# Substitutions in a minibinder against a Paenibacillus DUF2564 protein

The starting design was a 91-residue minibinder that laid two helices against a DUF2564 domain-containing protein from Paenibacillus.

Target sequence: MSRKDSSMNEQTPLTQAQNSIDKLRHAVSQALSHPTDQSVEQAHTALERAQNAVDTAVLNETGANQQPVEFAQELLGEEMSRLNKLSAD

Starting design: SLVDELERLAERFIRYLERFRRFFREAVEAIRRSGGATPEQIERLRNLINFFAFMSKYYSARLSELLRKIEEEYERRRGGGRRRRRRRRRR

Here is the predicted structure of the unmutated complex.
Amino acid sequence: MSRKDSSMNEQTPLTQAQNSIDKLRHAVSQALSHPTDQSVEQAHTALERAQNAVDTAVLNETGANQQPVEFAQELLGEEMSRLNKLSAD
Amino acid sequence: SLVDELERLAERFIRYLERFRRFFREAVEAIRRSGGATPEQIERLRNLINFFAFMSKYYSARLSELLRKIEEEYERRRGGGRRRRRRRRRR
């Protein structure tokens, strides 16, 4: 397989999880800064997507990718905690 | 406070950097012992570099956002009339 830098779907489960976490971080930040029904819903949708991507990475990554997958799980937990601050008050 | 959160987040980032340094050193030592790098050892280094890149991106974004919030809070406290009746705006 040659390098196709323009390949739209050349990512691993880990890369997909990482991208989903980055989108989640941004969505949570938006909801915390500008809490509206839409921004909060978008953050929860992003959380669901990131959860699914991380779960897929856990199932498909072993050995050399174990530490990055654990990190993704830890960040997912951090973003959940950030988002829960909106529900607390 | 936001400043306390900034410090906690930076400390967490440092701890992840220490984990990266440890894993990276171990990977390099394995290559030194073998006298060359196997494909598996190269893949481990690649994954560690990708881990470092992602971790750095995440924490840089978080720290920058917190810093912006701190700056906004400071301006809000000053800006409650700051541009027109601020003491430094003397004559």

All structures and effects described here came from structure prediction rather than experiment, and real binding may differ.

On the binder's first helix, Y16 packed on target F71 and E74, F23 rested on target Q67, and R12 and R19 formed salt bridges with target E78 and E74, respectively. On its second helix, F51, F54, M55, Y58 and Y59 covered a largely hydrophobic patch comprising target I21, P68, F71 and L75. Nearby, binder K57, R62 and E65 paired with target charges.

Each design was built on and compared with the incumbent, the best design up to that point.

## N47R

N47R, on the binder's second helix, was predicted to be deleterious. Arginine kept the asparagine's hydrogen bond to N65 in a target loop and added packing there. However, binder F54 and Y59 lost contact with target F71, suggesting that the longer side chain disturbed more valuable packing elsewhere.

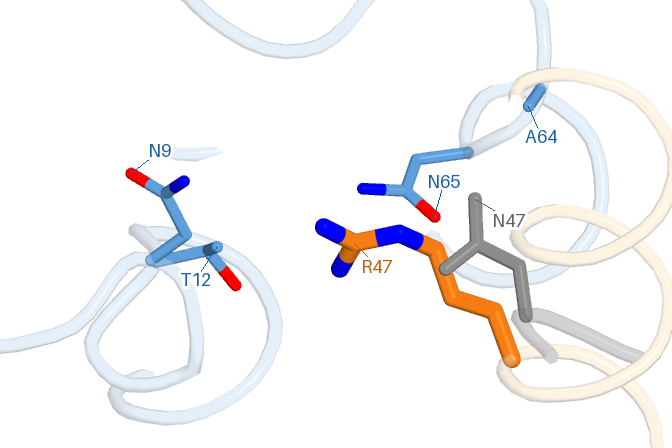
N47R near target A64 and N65, with the old side chain gray, the new one orange and target residues blue. In every panel, a dashed line is a polar contact in that particular model; some don't hold up in repeat predictions, and the text doesn't count them.

## M55R

The prediction for M55R was neutral. Methionine had packed on target F71, whereas arginine reached target H44, L47 and E48, forming a salt bridge with the last. The binder had adopted a different pose, so this was no evidence that the original patch accepted a charge. The incumbent stayed.

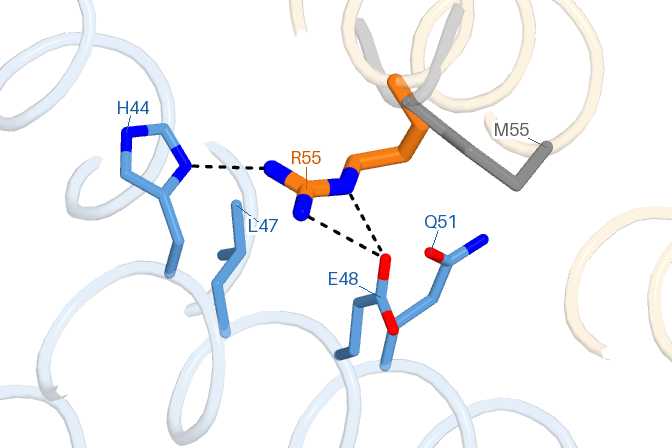
M55R near target H44, L47 and E48, with the old binder laid onto the new pose.

## F54Y

Adding a hydroxyl through F54Y was predicted to be deleterious. Phenylalanine had packed on target Q18, I21, F71 and L75. Tyrosine hydrogen-bonded to the Q18 backbone but lost I21, and binder Y58 stopped packing on target E79. The new bond apparently did not repay the poorer hydrophobic fit.

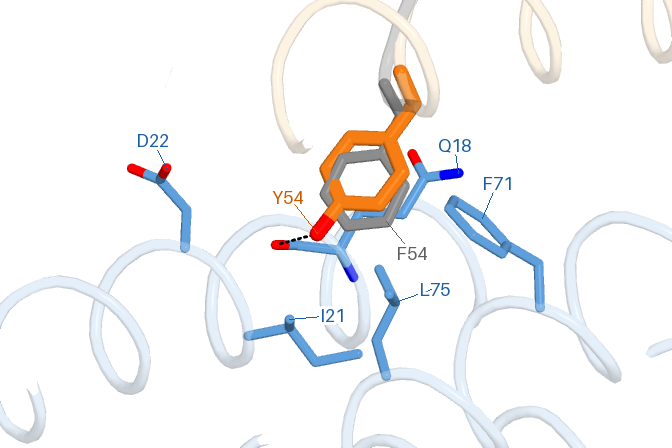
F54Y among target Q18, I21, F71 and L75.

## R44K

R44K came out neutral in the prediction and was not kept. Arginine had only grazed target A64, and lysine made no lasting contact. Exchanging positive side chains at the rim probably left little to gain or lose.

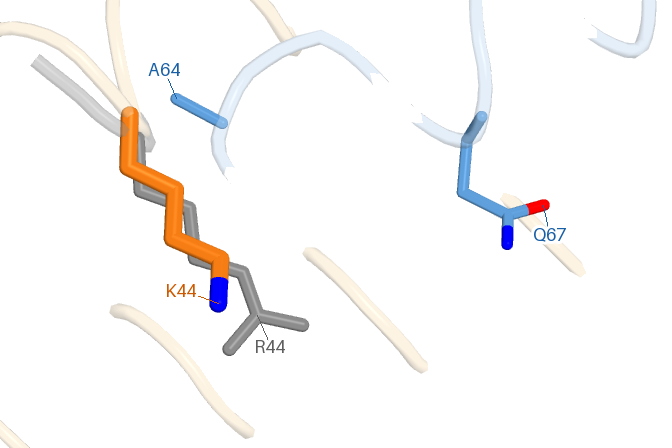
R44K beside target A64 and Q67.

## R12V, R19W, M55E and A61P

Together, R12V, R19W, M55E and A61P were predicted to be strongly deleterious. Binder V12 and W19 offered packing on target E78 and F71 in place of the arginines' salt bridges. Binder E55 left target F71 to pair with target R25, which position 61 no longer touched, and the pose shifted. Lost charge pairs, an acid in a hydrophobic patch and a helix-disrupting proline were all plausible causes, but none was isolated.

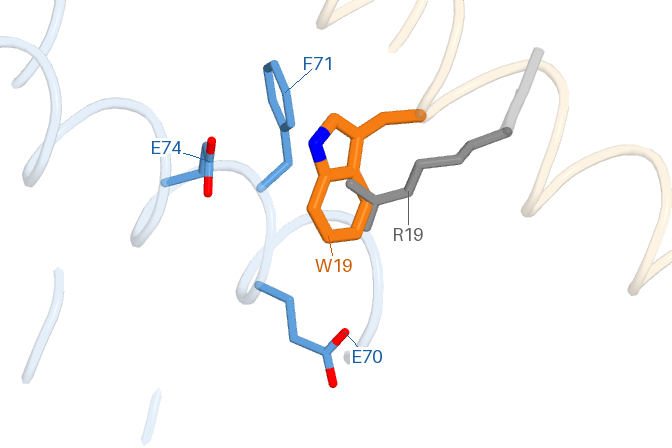
R19W near target E70, F71 and E74.

## R62D

Reversing a charge with R62D was predicted to be deleterious. Arginine had bridged target E78 and E79, despite lying near target R82. Aspartate paired with target R25 but placed its negative charge close to E79. The pose shifted, and binder F54 and M55 came off target F71. The acidic pair seemed to matter more than the neighbouring arginines.

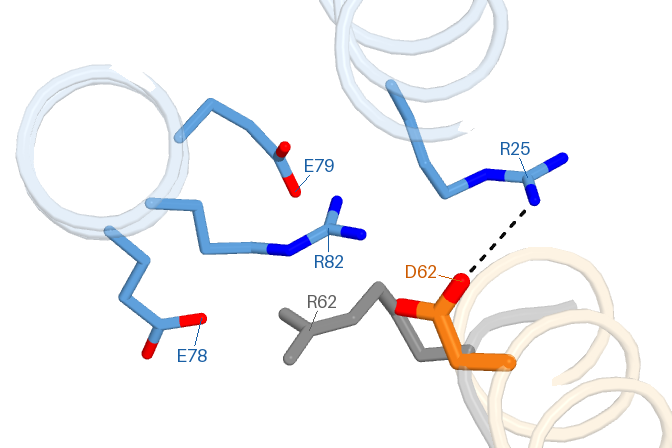
R62D amid target R25, E78, E79 and R82.

## M55L

M55L was predicted to be beneficial, and this design became the incumbent. Leucine gave up methionine's packing on target F71 and merely brushed target L75. Binder F54 and Y59 also left F71, and binder N47 lost its hydrogen bond. In exchange, binder R19 and F23 reached F71, and binder Y16 reached L75. The shorter hydrophobic side chain may have let the first helix settle closer, since its own contacts did not explain the gain.

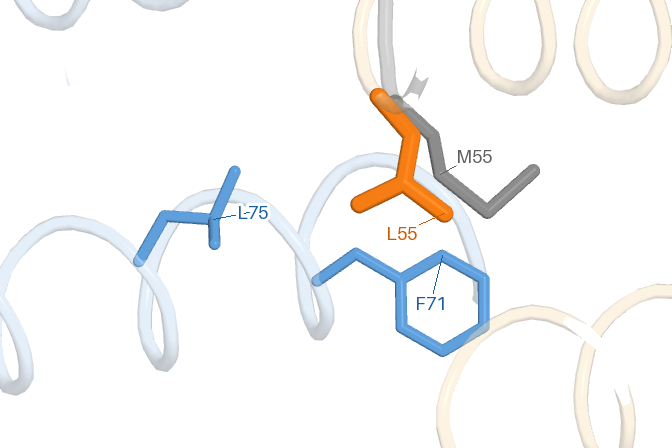
M55L beside target F71 and L75.

## R12L, R44P, F54M and R62K

The combination of R12L, R44P, F54M and R62K was predicted to be highly deleterious. Binder L12 lost the salt bridge to target E78, and P44 gave up packing on target A64. Binder M54 traded target I21 and L75 for L14, F71 and A72, while binder K62 preserved the bridges to target E78 and E79. The pose shifted and the first helix lost its recently gained packing, with no single substitution identifiable as the cause.

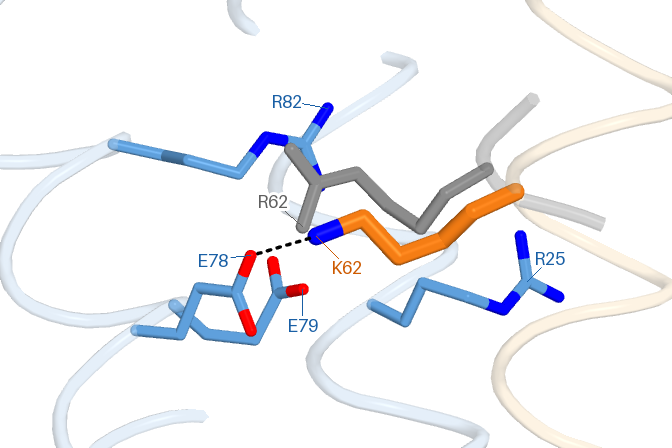
R62K with target R25, E78, E79 and R82.

## E5Q, E40R, E43L and F54D

A strongly deleterious effect was predicted for E5Q, E40R, E43L and F54D together. The binder could no longer be placed reliably. Previously, its E5 had made no steady contact, E40 and E43 had lain by the target loop at A64, and F54 had packed on target Q18, I21 and L75. Burying aspartate is costly, making F54D the likeliest suspect, although it was not tested alone.

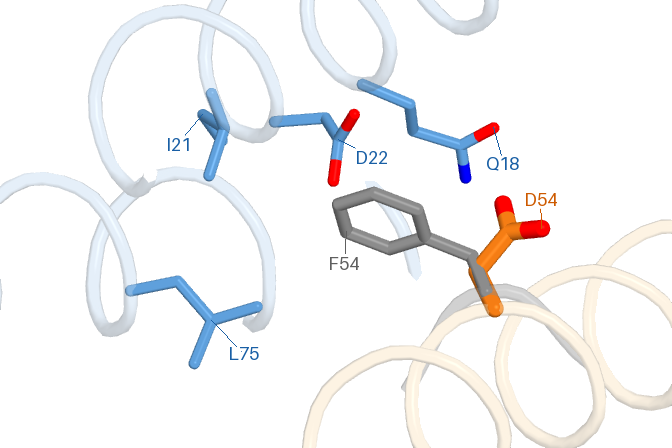
F54D near target Q18, I21, D22 and L75, with the variant laid onto the earlier design's pose.

## R19E

R19E, on the first helix, was predicted to be deleterious. Arginine had packed on target F71 and formed a salt bridge with target E74. Glutamate did neither, and binder R12, Y16 and F23 also lost packing. An acid was probably ill suited to this acidic stretch of the target.

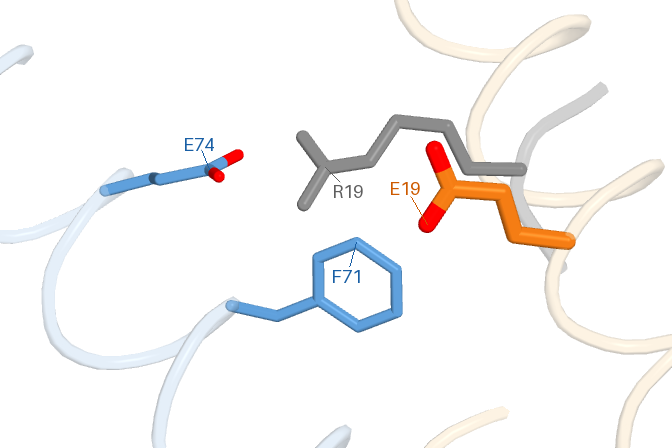
R19E facing target F71 and E74.

## K69L

The predicted effect of K69L was neutral, leaving the incumbent in place. Lysine's hydrogen bond to target S33 disappeared, and leucine found no regular partner. A peripheral hydrogen bond competes with water, which may explain why this one was dispensable.

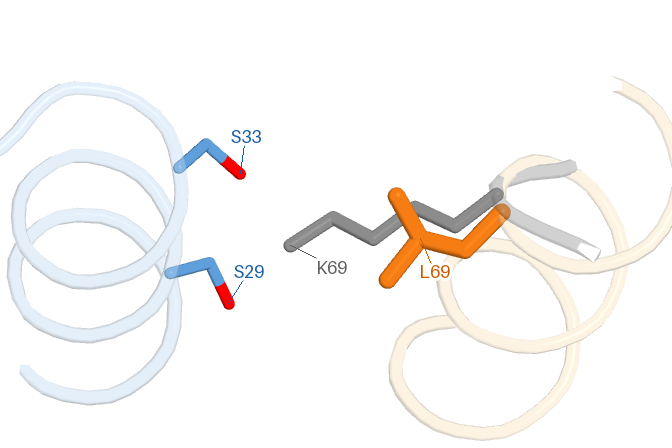
K69L near target S29 and S33.

## A37P, R46E, N50S and S64D

As a group, A37P, R46E, N50S and S64D were predicted to be neutral and were not carried forward. None of the original residues had steadily touched the target. Afterwards, binder E46 packed on target M8 and S50 skimmed target Q18, while binder P37, in a loop, and D64 stayed clear. Lying outside the main interface probably made these substitutions tolerable.

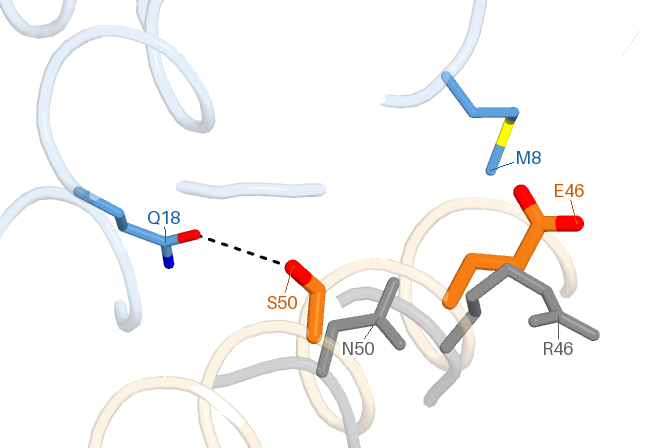
N50S and R46E near target Q18 and M8.

## Y58K

Y58K alone was predicted to be severely deleterious. Tyrosine had packed on target I21, R25, L75 and E79 and hydrogen-bonded to E79. With lysine, no dependable pose emerged. Although lysine could in principle pair with E79, it lacks the broad ring that apparently anchored the binder across this mixed surface.

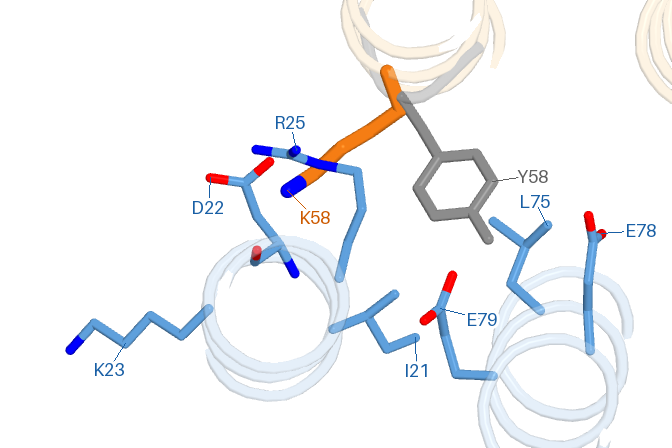
Y58K near target I21, R25, L75 and E79, with the variant laid onto the earlier design's pose.

## L48I

L48I was neutral by prediction and was set aside. Isoleucine lost leucine's contact with target P68. Binder F54 and L55 gained packing on target F71 as binder R19 and F23 lost it, so the rearrangements may have cancelled out.

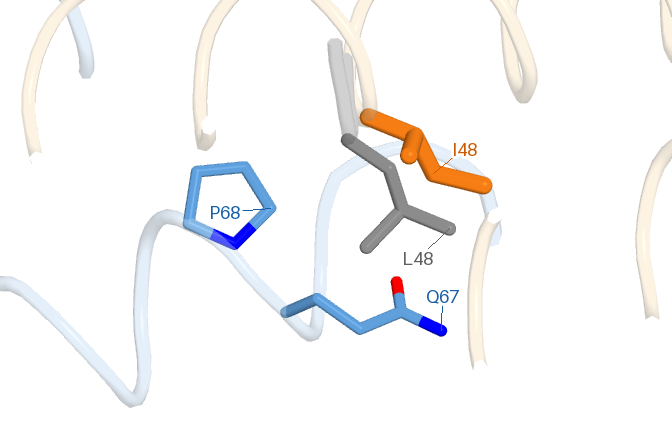
L48I beside target Q67 and P68.

## Y16K

Replacing a ring with a charge, Y16K was predicted to be beneficial and gave a new incumbent. Lysine retained tyrosine's packing on target F71, E74 and L75, and replaced a hydrogen bond to E74 with salt bridges to target E74 and E78. Its hydrocarbon stem could evidently cover the hydrophobic edge while its tip reached the acids.

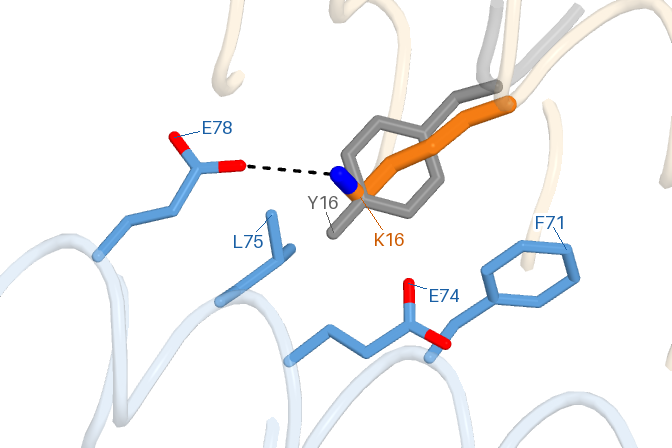
Y16K against target F71, E74, L75 and E78.

## F23Y, R44H, F51I and A53S

The set F23Y, R44H, F51I and A53S was predicted to be beneficial, and all were carried forward. Binder Y23 kept its packing on target Q67 and F71 and added a hydrogen bond to target E70. Binder H44 stayed on target A64 and gained a hydrogen bond to Q67. Binder I51 retained target P68 and F71 while reaching target Q18, and binder S53, like the alanine, made no steady contact. Elsewhere, binder L55 gained F71 and binder Y59 gained target E78. Tighter packing and new polar contacts may both have helped, but the credit could not be divided.

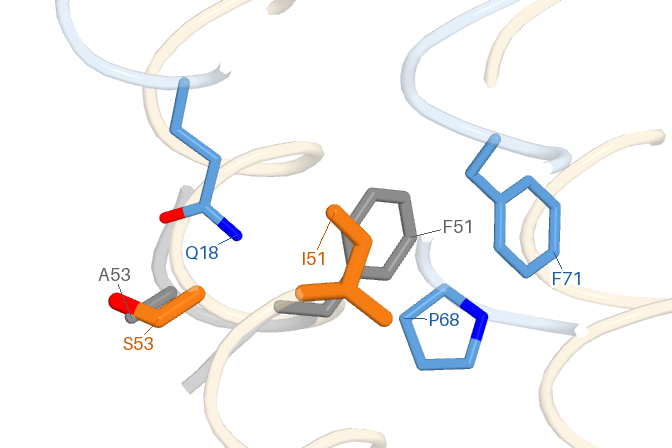
F51I and A53S with target Q18, P68 and F71.

## H44R

Restoring arginine with H44R was predicted to be neutral, so histidine stayed. Both residues packed on target A64 and hydrogen-bonded to target Q67. The preceding gain therefore did not appear to require histidine.

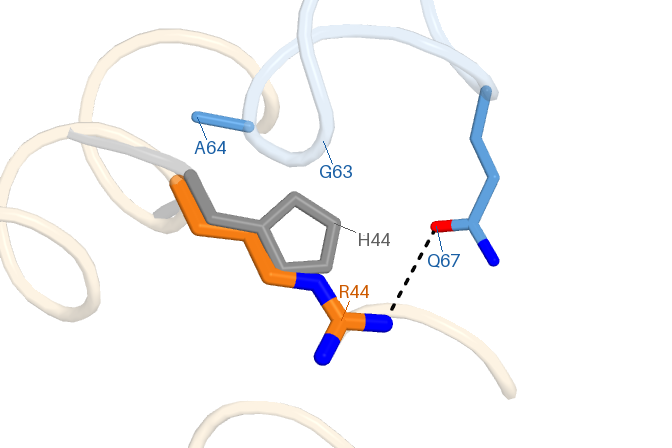
H44R near target G63, A64 and Q67.

## What the predictions favor

The best design overall carried Y16K, F23Y, R44H, F51I, A53S and M55L. It was predicted to be far better than the start, with a confidently modelled interface.

Final design: SLVDELERLAERFIRKLERFRRYFREAVEAIRRSGGATPEQIEHLRNLINIFSFLSKYYSARLSELLRKIEEEYERRRGGGRRRRRRRRRR

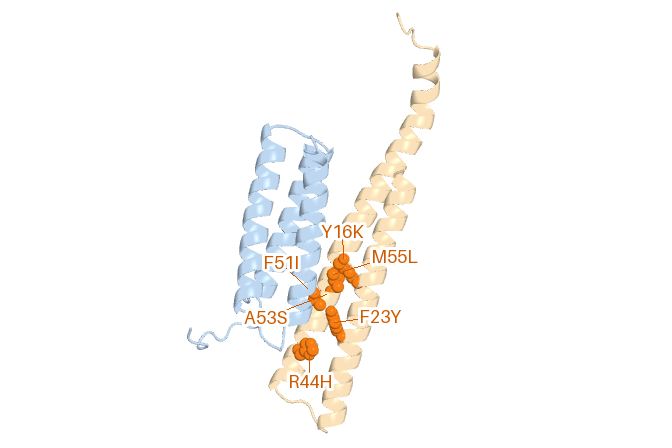
The final complex, with the target pale blue, the binder pale orange and side chains that differ from the start as orange spheres.

The predictions favored hydrophobic cover for target I21, P68, F71 and L75, supplied by binder I51, F54, L55 and Y58. Phenylalanine suited position 54 better than tyrosine, leucine suited 55 better than methionine, and tyrosine at 58 combined packing with a hydrogen bond to target E79.

Beside that patch, the target's acidic E70, E74, E78 and E79 were best met by long, positive side chains at binder positions 12, 16, 19 and 62, with hydrogen bonds from binder Y23 and Y59. Binder K57 and E65 complemented target D22 and R82, though neither was varied. Rim positions 44 and 69 were more permissive.

The predictions argued against acids at binder positions 19 and 62, lysine at 58 and arginine at 47, and, less directly, against charges at 54 or 55 and prolines within the second helix. New polar contacts seemed worthwhile only when the central packing survived.